# Nanobody variants against a grass pentacotripeptide-repeat protein

The target was the pentacotripeptide-repeat region of a PRORP domain-containing protein from Poaceae.

Target sequence: MENEYRILPTMEHYTCIVNMLSKAGMIDEAYGFVSKRKPLDSEPSVLRALLQACLVHRNARIGEIVAKRLIDLEPGNARNFVVLMEIYQNAGRLVEVEKEKKTMRDRGLSC

Starting nanobody, numbered sequentially along the chain: QVQLVESGGGLVQAGDSLTLSCAASGRTDSTAPMGWFRQHPGKEREFVASIDLYFDTTYYADSVKGRFTISRDDVKNMVYLQMNSLKPEDTAVYYCAAKHLTFGPEDAEYYAYWGQGTQVTVSS

In silico complex, binder last:
């Protein structure tokens, strides 16, 4: 009788890879890794790790995409909007900051 | 408005452990970063530790790494500082603090809300 052991990547393994790439400042690579893989592209803990790296490394393009994804996944979490506004503010996109403030007000979010 | 109240300070011996608590009130959103600062006599407040549950990160000053642990109970709106292996150099007034919902270094200028402080005295 033949016994086979299969080692399959877990969410923890994928998250580790994302964190390693993110710490190295390889934000485009980390995003590409995440965006190709369901359900990784919908896991809030992974997306938040990537978002934090975008803030640290000043990657507004990917940071905006990831924050908006988090808003879609967690529409009641006001911190997602606050982080998106910080990305816009750091990039000098003040019109977008005001737009997101309006969206938060319209949704009744306090922050 | 946010109000922060520290407790758990006191007089202990070198090598003892002590847990500080901070009760936060006046907000329902508990994801904002919170931390502990301390002030030695005649000195400016210095950073001790911070926690951000949104990004799941903690930060510690080098002088307390491995000895102090910060934690937070979001349901109770409590922040804790577990202080182990206390030294006379840890003697200070300890302040609980909370950031505005912005990023910044772990400097006191980025913290908008402060408690009144609790005295910790470590005798040799």
């Amino acid at each position: 009788m033949e016994n086979e052991y299969r080692i399959l990547p877990t969410m923890e393994h994928y998250t580790c890879i994302v964190n390693m790439l993110s710490k190295a400042g390889m934000i485009d690579e980390a995003y590409g890794f995440v965006s190709k893989r369901k359900p990784l592209d919908s896991e809030p803990s992974v997306l938040r790790a990537l978002l934090q790296a975008c803030l640290v490394h000043r990657n507004a393009r990917i940071g905006e995409i990831v924050a908006k994804r988090l808003i879609d996944l967690e529409p009641g979490n006001a911190r997602n909007f606050v982080v998106l506004m910080e990305i816009y503010q750091n990039a000098g996109r003040l019109v977008e900051v005001e737009k997101e403030k309006k969206t938060m007000r319209d949704r009744g979010l306090s922050c | 408005q946010v109000q922060l109240v520290e407790s758990g300070g006191g007089l202990v011996q070198a090598g003892d452990s002590l847990t500080l608590s901070c009760a936060a009130s006046g907000r329902t959103d508990s994801t904002a970063p919170m931390g502990w600062f301390r002030q030695h006599p005649g000195k400016e407040r210095e950073f001790v530790a911070s926690i951000d549950l949104y990004f799941d990160t903690t930060y510690y000053a080098d002088s307390v790494k491995g000895r102090f642990t910060i934690s937070r109970d979001d349901v109770k709106n409590m922040v804790y500082l577990q202080m182990n292996s206390l030294k006379p150099e840890d003697t200070a007034v300890y302040y609980c603090a909370a950031k505005h919902l912005t990023f910044g270094p772990e400097d006191a200028e980025y913290y908008a809300y402060w408690g009144q402080g609790t005295q910790v005295t470590v005798s040799s």

All structures and binding outcomes here were computed, and none was measured.

## Variant 1

The mutations were Tyr54 to Asp in CDR2 and Phe103 to Trp in CDR3. Predicted outcome: a large loss of affinity. Tyr54 had packed against the target's Arg48, Arg79, Asn80 and Val83, with a hydrogen bond to Asn80 and a backbone one to Arg48. Phe103 had rested on target Glu86. The variant could not be placed reliably. A small, charged Asp probably could not replace the ring's packing, though Trp may also have contributed.

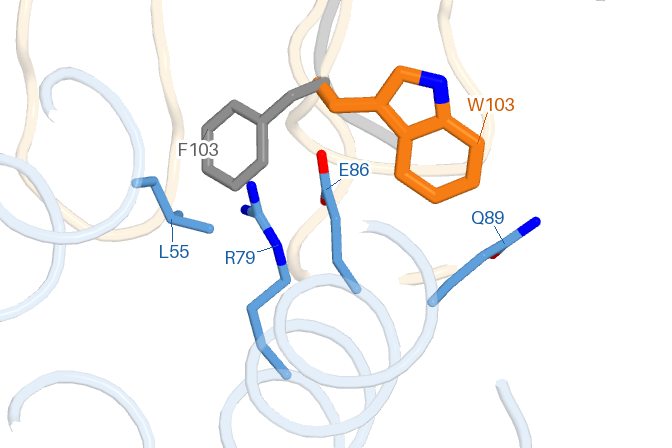
Phe103 to Trp laid onto the parent's pose near target Leu55, Arg79, Glu86 and Gln89, with the old side chain gray, the new one orange and target residues blue. These views use one predicted model apiece and draw its polar contacts as dashes; some don't hold up in repeat predictions, and the text doesn't count them.

## Variant 2

Looked at Asp29 to Ala in CDR1. Predicted call: it enhanced binding. Asp29 had only grazed the target's Ala78, and Ala made no lasting contact, so no new interaction explained the gain. Removing an unpaired charge from the interface's edge may have helped. This variant became the parent.

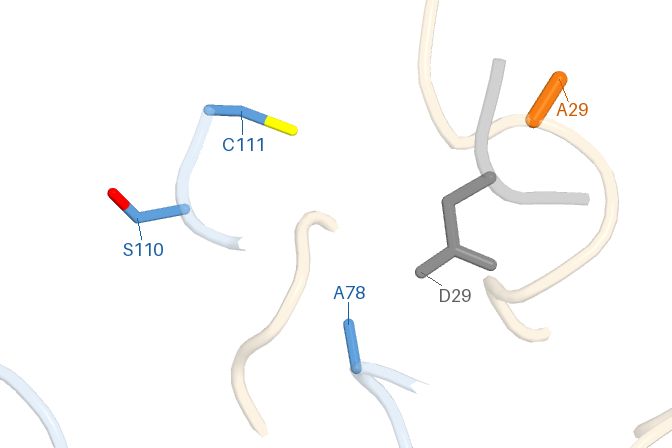
Asp29 to Ala, with target Ala78, Ser110 and Cys111.

## Variant 3

Tyr54 to Phe, with Thr102 to Ile in CDR3, made predicted binding much weaker. No convincing complex emerged. Phe kept the ring but lacked the hydroxyl, the likely partner of target Asn80. Thr102 had merely brushed target Val82, which made Tyr54 the stronger suspect, but the two mutations were not separated.

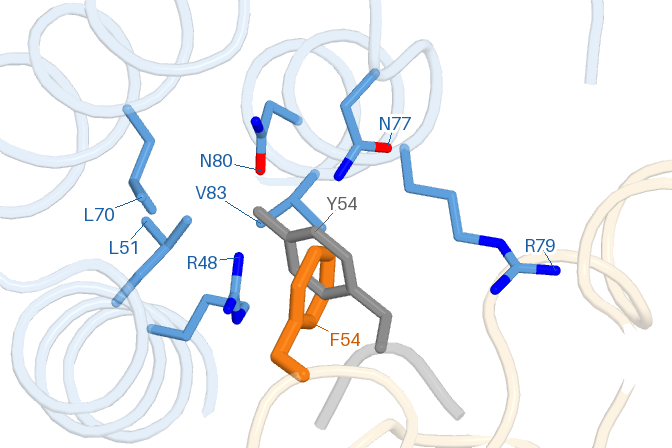
Tyr54 to Phe, with target Arg48, Leu51, Asn77, Arg79, Asn80 and Val83.

## Variant 4

So, Phe55 to Asn in CDR2 versus the parent: the variant was predicted to bind far more weakly. Phe55 had lain against a helical patch of the target formed by Arg48, Leu51, Gln52, Leu55 and Val83. With Asn, the binding mode became uncertain. A short polar amide was presumably poor cover for this largely hydrophobic surface.

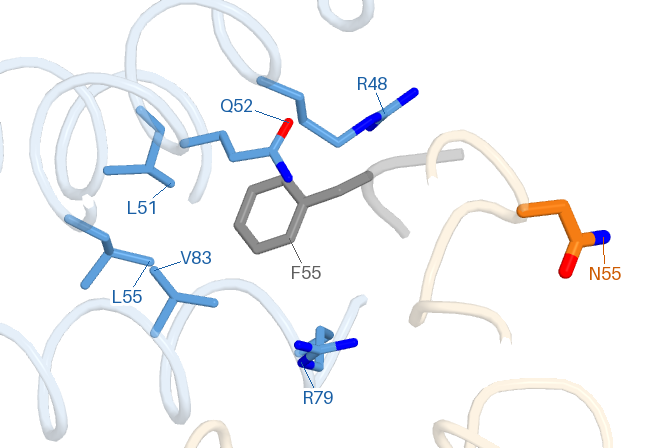
Phe55 to Asn laid onto the parent's pose, with target Arg48, Leu51, Gln52, Leu55 and Val83.

## Variant 5

What Phe55 to Leu did to predicted binding was weaken it sharply. Leu preserved the hydrophobic character, yet the nanobody again had no dependable placement. The patch around the target's Leu55 and Val83 seemed to need the reach and flat face of the phenyl ring as well.

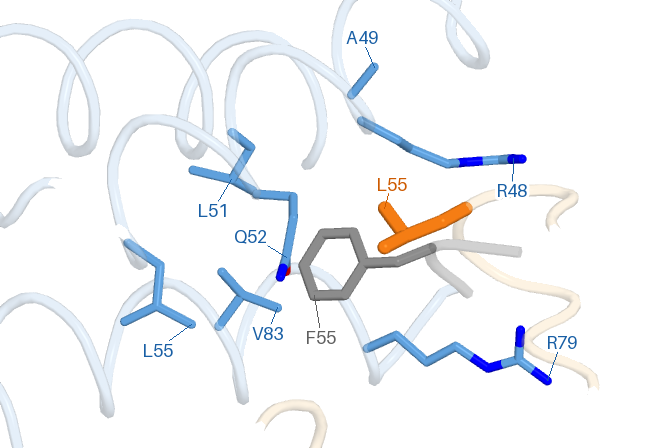
Phe55 to Leu, with target Arg48, Leu51, Gln52, Leu55 and Val83.

## Variant 6

Next came Pro33 to Ala in CDR1, with Phe55 to Gly. Predicted outcome: a loss of affinity. Pro33 had packed against the target's Arg79, and Phe55 against its hydrophobic patch. Neither replacement kept a stable contact, and the nanobody bound in a different orientation, plausibly because both supports were gone. The contacts did not explain why this loss was milder than with Asn or Leu at position 55.

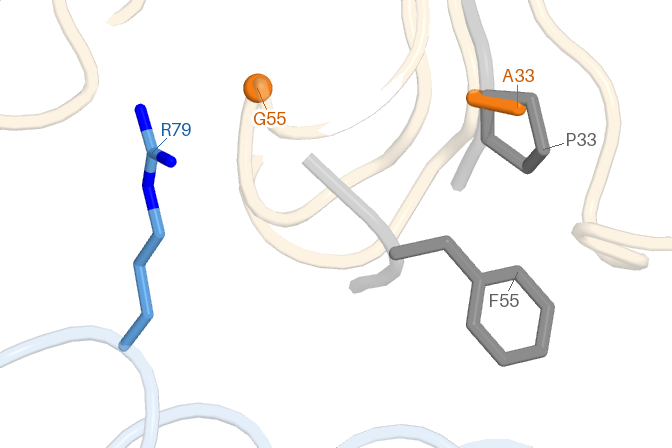
Phe55 to Gly and Pro33 to Ala beside target Arg79, with the parent laid onto the new pose.

## Variant 7

Looked at Leu101 to Phe in CDR3. Predicted call: it did essentially nothing to binding. Leu had packed on the target's Val82, whereas Phe lay against Glu86 and Gln89. Target Glu86 also gained hydrogen bonds from the binder's Thr102 side chain and the backbones of Thr102 and Phe103. The loop apparently traded one set of contacts for another of similar worth, and the parent was kept.

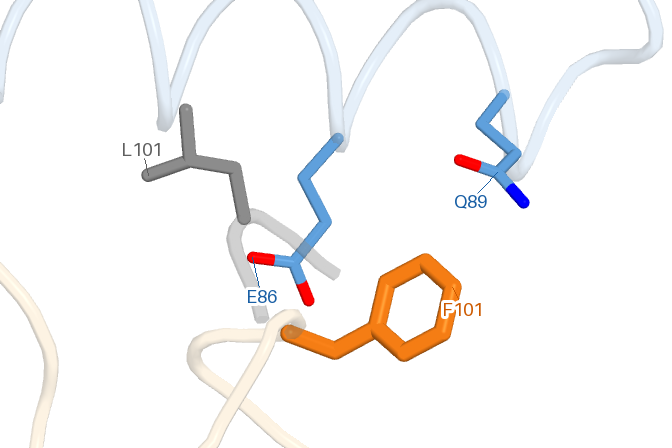
Leu101 to Phe near target Glu86 and Gln89, with the parent laid onto the new pose.

## Variant 8

Tyr54 to Arg, together with Phe103 to Ile, made predicted binding far weaker. No reliable arrangement replaced the parent's contacts. Arg would have put a positive charge where Tyr had packed against the target's Arg48 and Arg79, a likely source of repulsion. Ile also removed the ring beside target Glu86, so the blame could not be assigned.

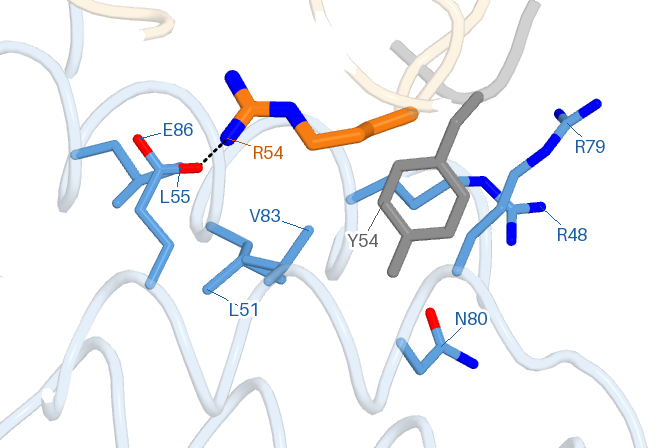
Tyr54 to Arg, with target Arg48, Arg79, Asn80, Val83 and Glu86.

## Variant 9

So, Pro33 to Tyr plus Asp52 to Trp versus the parent: the variant was expected to bind much more weakly. Both original residues had engaged the target's Arg79, Pro33 by packing and Asp52, in CDR2, through a salt bridge. The variant found no well-defined position. Trp removed the complementary charge, and two bulky rings may have crowded the arginine.

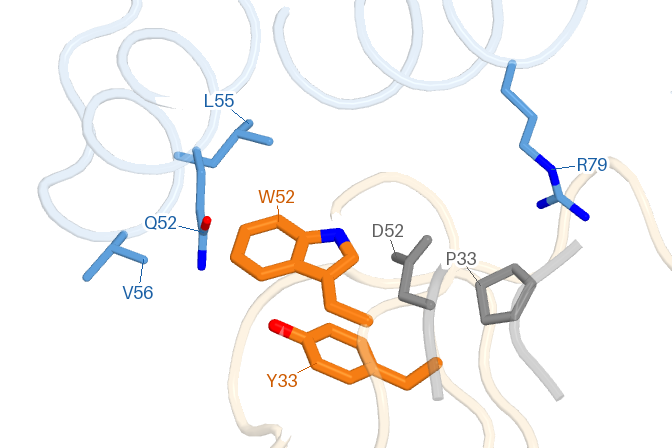
Asp52 to Trp and Pro33 to Tyr, with target Gln52, Leu55, Val56 and Arg79.

## Variant 10

What Tyr54 to Met and Leu101 to Ile did together was greatly weaken predicted binding. The modelled complex was too uncertain to yield contacts. Flexible Met offered neither a ring to pack among the target's arginines nor a hydroxyl for Asn80. Ile, branching closer to the backbone, might also have disturbed the contact Leu101 had made with target Val82.

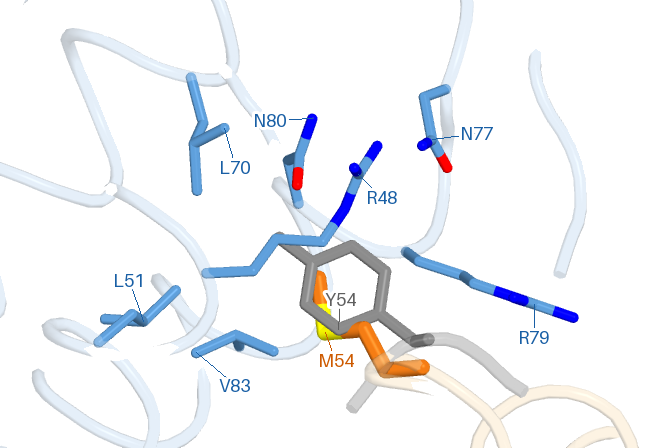
Tyr54 to Met, with target Arg48, Leu51, Arg79, Asn80 and Val83.

## Variant 11

This variant paired Arg27 to Met in CDR1 with Tyr59 to His in CDR2. Predicted outcome: a large gain of affinity. In the parent, Arg27 had only skimmed the target's Cys111, and Tyr59 its Gln52. Neither replacement touched the target consistently, but the binder's Leu101 gained packing against Ser110, in the target's terminal loop. The benefit may have been indirect, through the way the binder's loops settled, and neither mutation could be credited alone. Both joined Ala29 in the new parent.

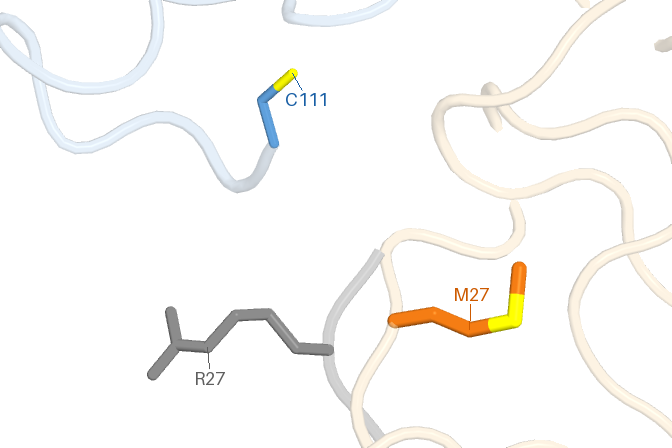
Arg27 to Met, with target Cys111.

## Variant 12

Looked at Pro33 to Tyr on its own. Predicted call: it greatly reduced binding. Proline's compact ring had sat against the target's Arg79, and with Tyr no credible complex formed, perhaps for lack of room. This mutation might therefore have sufficed for the loss in variant 9, although that had a different parent.

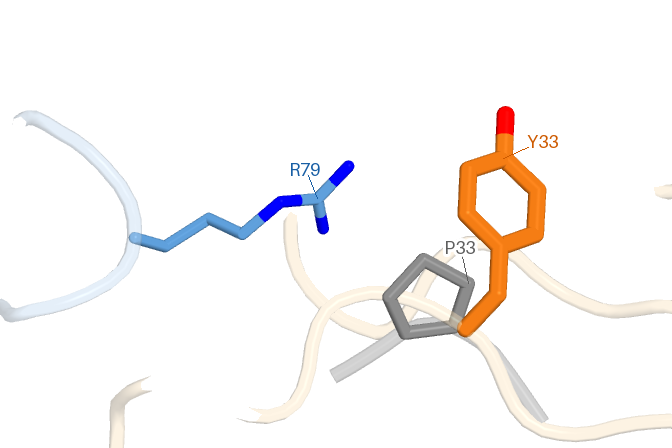
Pro33 to Tyr laid onto the parent's pose, with target Arg79.

## Variant 13

Phe55 to Tyr and Phe103 to Tyr made predicted binding much weaker. Tyr55 still met the target's Arg48 and Gln52 but lost Leu55 and Val83. Phe103, which in this parent packed on target Met85, Glu86 and Gln89, had no persistent contact as Tyr. The nanobody shifted, and its Leu101 left target Ser110. The added hydroxyls may have been hard to accommodate at sites that had suited nonpolar rings.

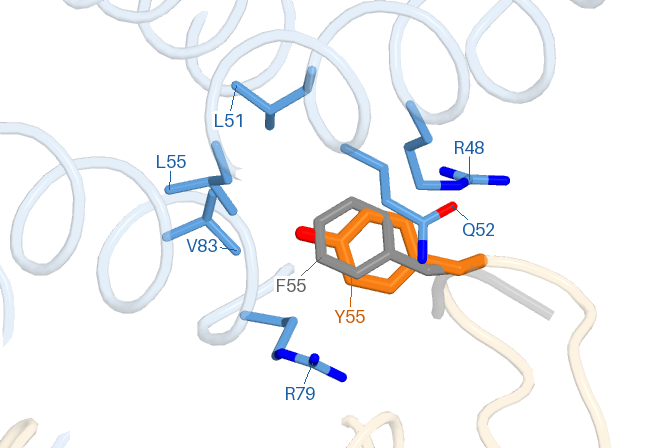
Phe55 to Tyr, with target Arg48, Gln52, Leu55 and Val83.

## Variant 14

So, Tyr54 to Trp with His100 to Tyr versus the parent: the variant was modelled as binding far more weakly. No trustworthy placement remained. His100, in CDR3, had made no regular target contact, whereas Tyr54 had been closely surrounded. The larger indole seemed the likelier cause, though this pair alone could not show it.

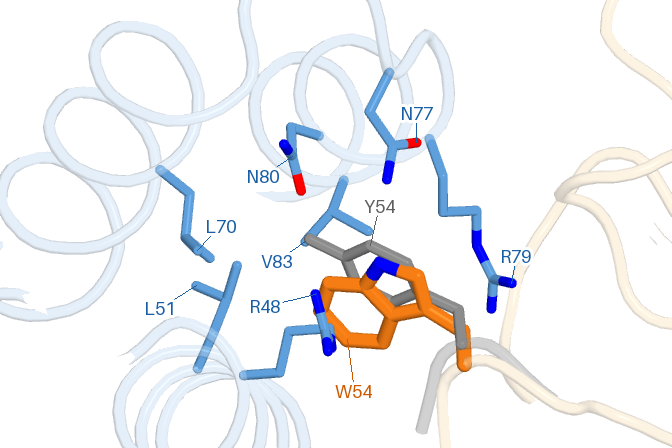
Tyr54 to Trp, with target Arg48, Asn77, Arg79, Asn80 and Val83.

## Variant 15

What Phe103 to Tyr and Gly104 to Arg, both in CDR3, did to predicted binding was weaken it. The ring at 103 moved from the target's Met85, Glu86 and Gln89 to Leu55 and Val56. Gly104 had lightly touched target Glu86, but Arg ended up near target Arg58, a probably repulsive pairing. As the nanobody shifted, its Leu101 lost both target Ser110 and Cys111. Either mutation could have driven the move.

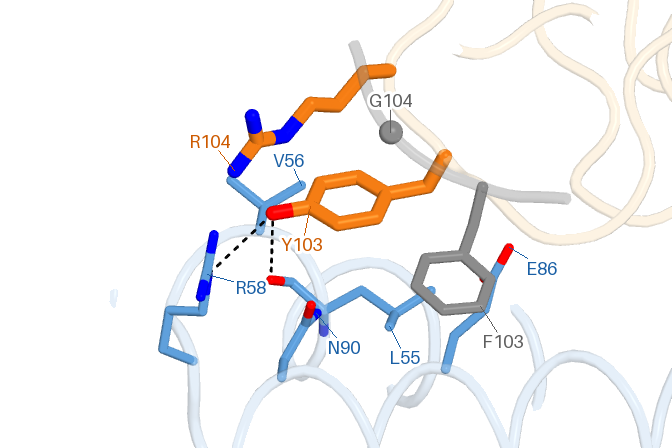
Phe103 to Tyr and Gly104 to Arg near target Leu55, Val56, Arg58 and Glu86, with the parent laid onto the new pose.

## Variant 16

The single mutation was Phe55 to Gln. Predicted outcome: a steep loss of affinity. The ring's packing on target Arg48, Gln52, Leu55 and Val83 gave way to an unresolved binding mode. Gln reached farther than Asn, but its polar end appeared no better suited to the patch.

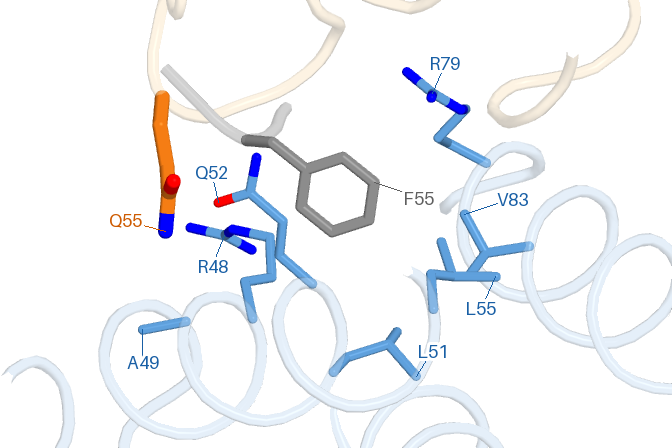
Phe55 to Gln laid onto the parent's pose, with target Arg48, Gln52, Leu55 and Val83.

## Variant 17

Looked at Asp52 to Glu with Phe55 to Leu. Predicted call: the pair strongly reduced binding. The nanobody could not be positioned with any certainty. Glu kept the charge that had paired with target Arg79, though on a longer arm. Since Leu55 alone had been very damaging in the earlier parent, this result said little about Glu.

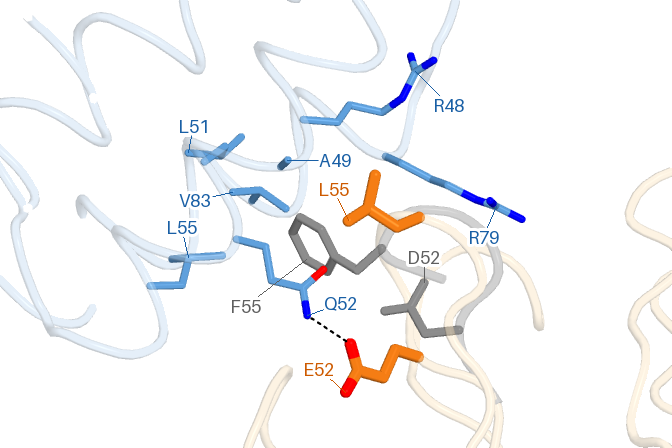
Phe55 to Leu and Asp52 to Glu, with target Arg48, Gln52, Leu55, Arg79 and Val83.

## Variant 18

Tyr54 to Trp, by itself, made predicted binding far weaker. Again no settled complex emerged, so the loss in variant 14 had not required the His100 mutation. Trp was aromatic and could donate a hydrogen bond, but its size and geometry probably did not match the space beside target Asn80.

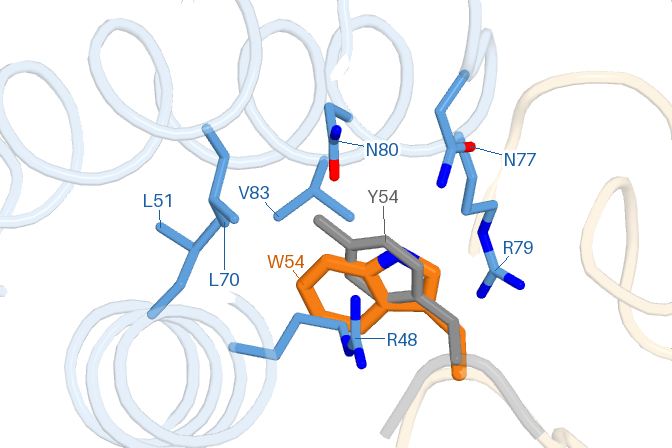
Tyr54 to Trp, with target Arg48, Leu51, Arg79, Asn80 and Val83.

## The best design and what the target wants

Variant 11 was the best overall, carrying Arg27 to Met, Asp29 to Ala and Tyr59 to His. It had a confidently modelled interface and was predicted to bind far better than the starting nanobody.

Final sequence: QVQLVESGGGLVQAGDSLTLSCAASGMTASTAPMGWFRQHPGKEREFVASIDLYFDTTHYADSVKGRFTISRDDVKNMVYLQMNSLKPEDTAVYYCAAKHLTFGPEDAEYYAYWGQGTQVTVSS

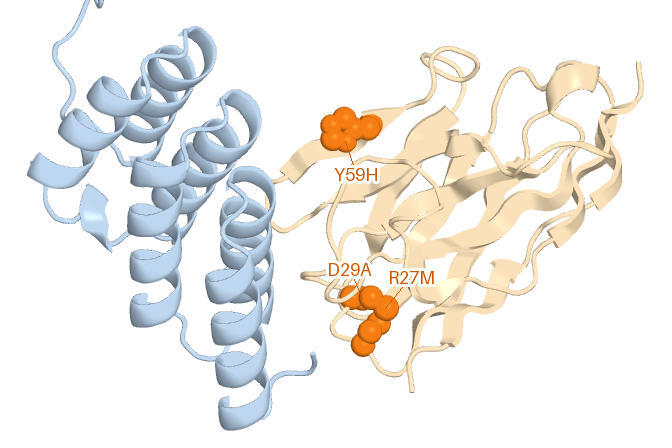
The whole final complex, with the target pale blue, the binder pale orange and the side chains that differ from the start as orange spheres.

The predictions favored keeping two neighboring CDR2 rings against the target's helices. Position 54 suited Tyr, which packed on target Arg48, Arg79, Asn80 and Val83 and hydrogen-bonded to Asn80. Every variant replacing it fared far worse, though only Trp was tried alone. Position 55 suited Phe, a flat, nonpolar cover for target Arg48, Gln52, Leu55 and Val83. Neither Leu nor the polar amides could stand in.

Target Arg79 was held by a backbone hydrogen bond from binder Thr31, packing from compact Pro33 and a salt bridge from acidic Asp52. In CDR3, the predictions favored hydrophobic side chains: Leu101 against target Ser110 and Cys111, and Phe103 against Met85, Glu86 and Gln89. Position 101 also tolerated Phe in an earlier parent.

The predicted gains came from the margins, at binder positions 27, 29 and 59, where the mutations removed two charges and replaced side chains that hardly engaged the target. The predictions argued against bulk at 33, against resizing the rings at 54 and 55 and, less certainly because those mutations came in pairs, against Tyr at 55 or 103 and positive charge near the target's arginines.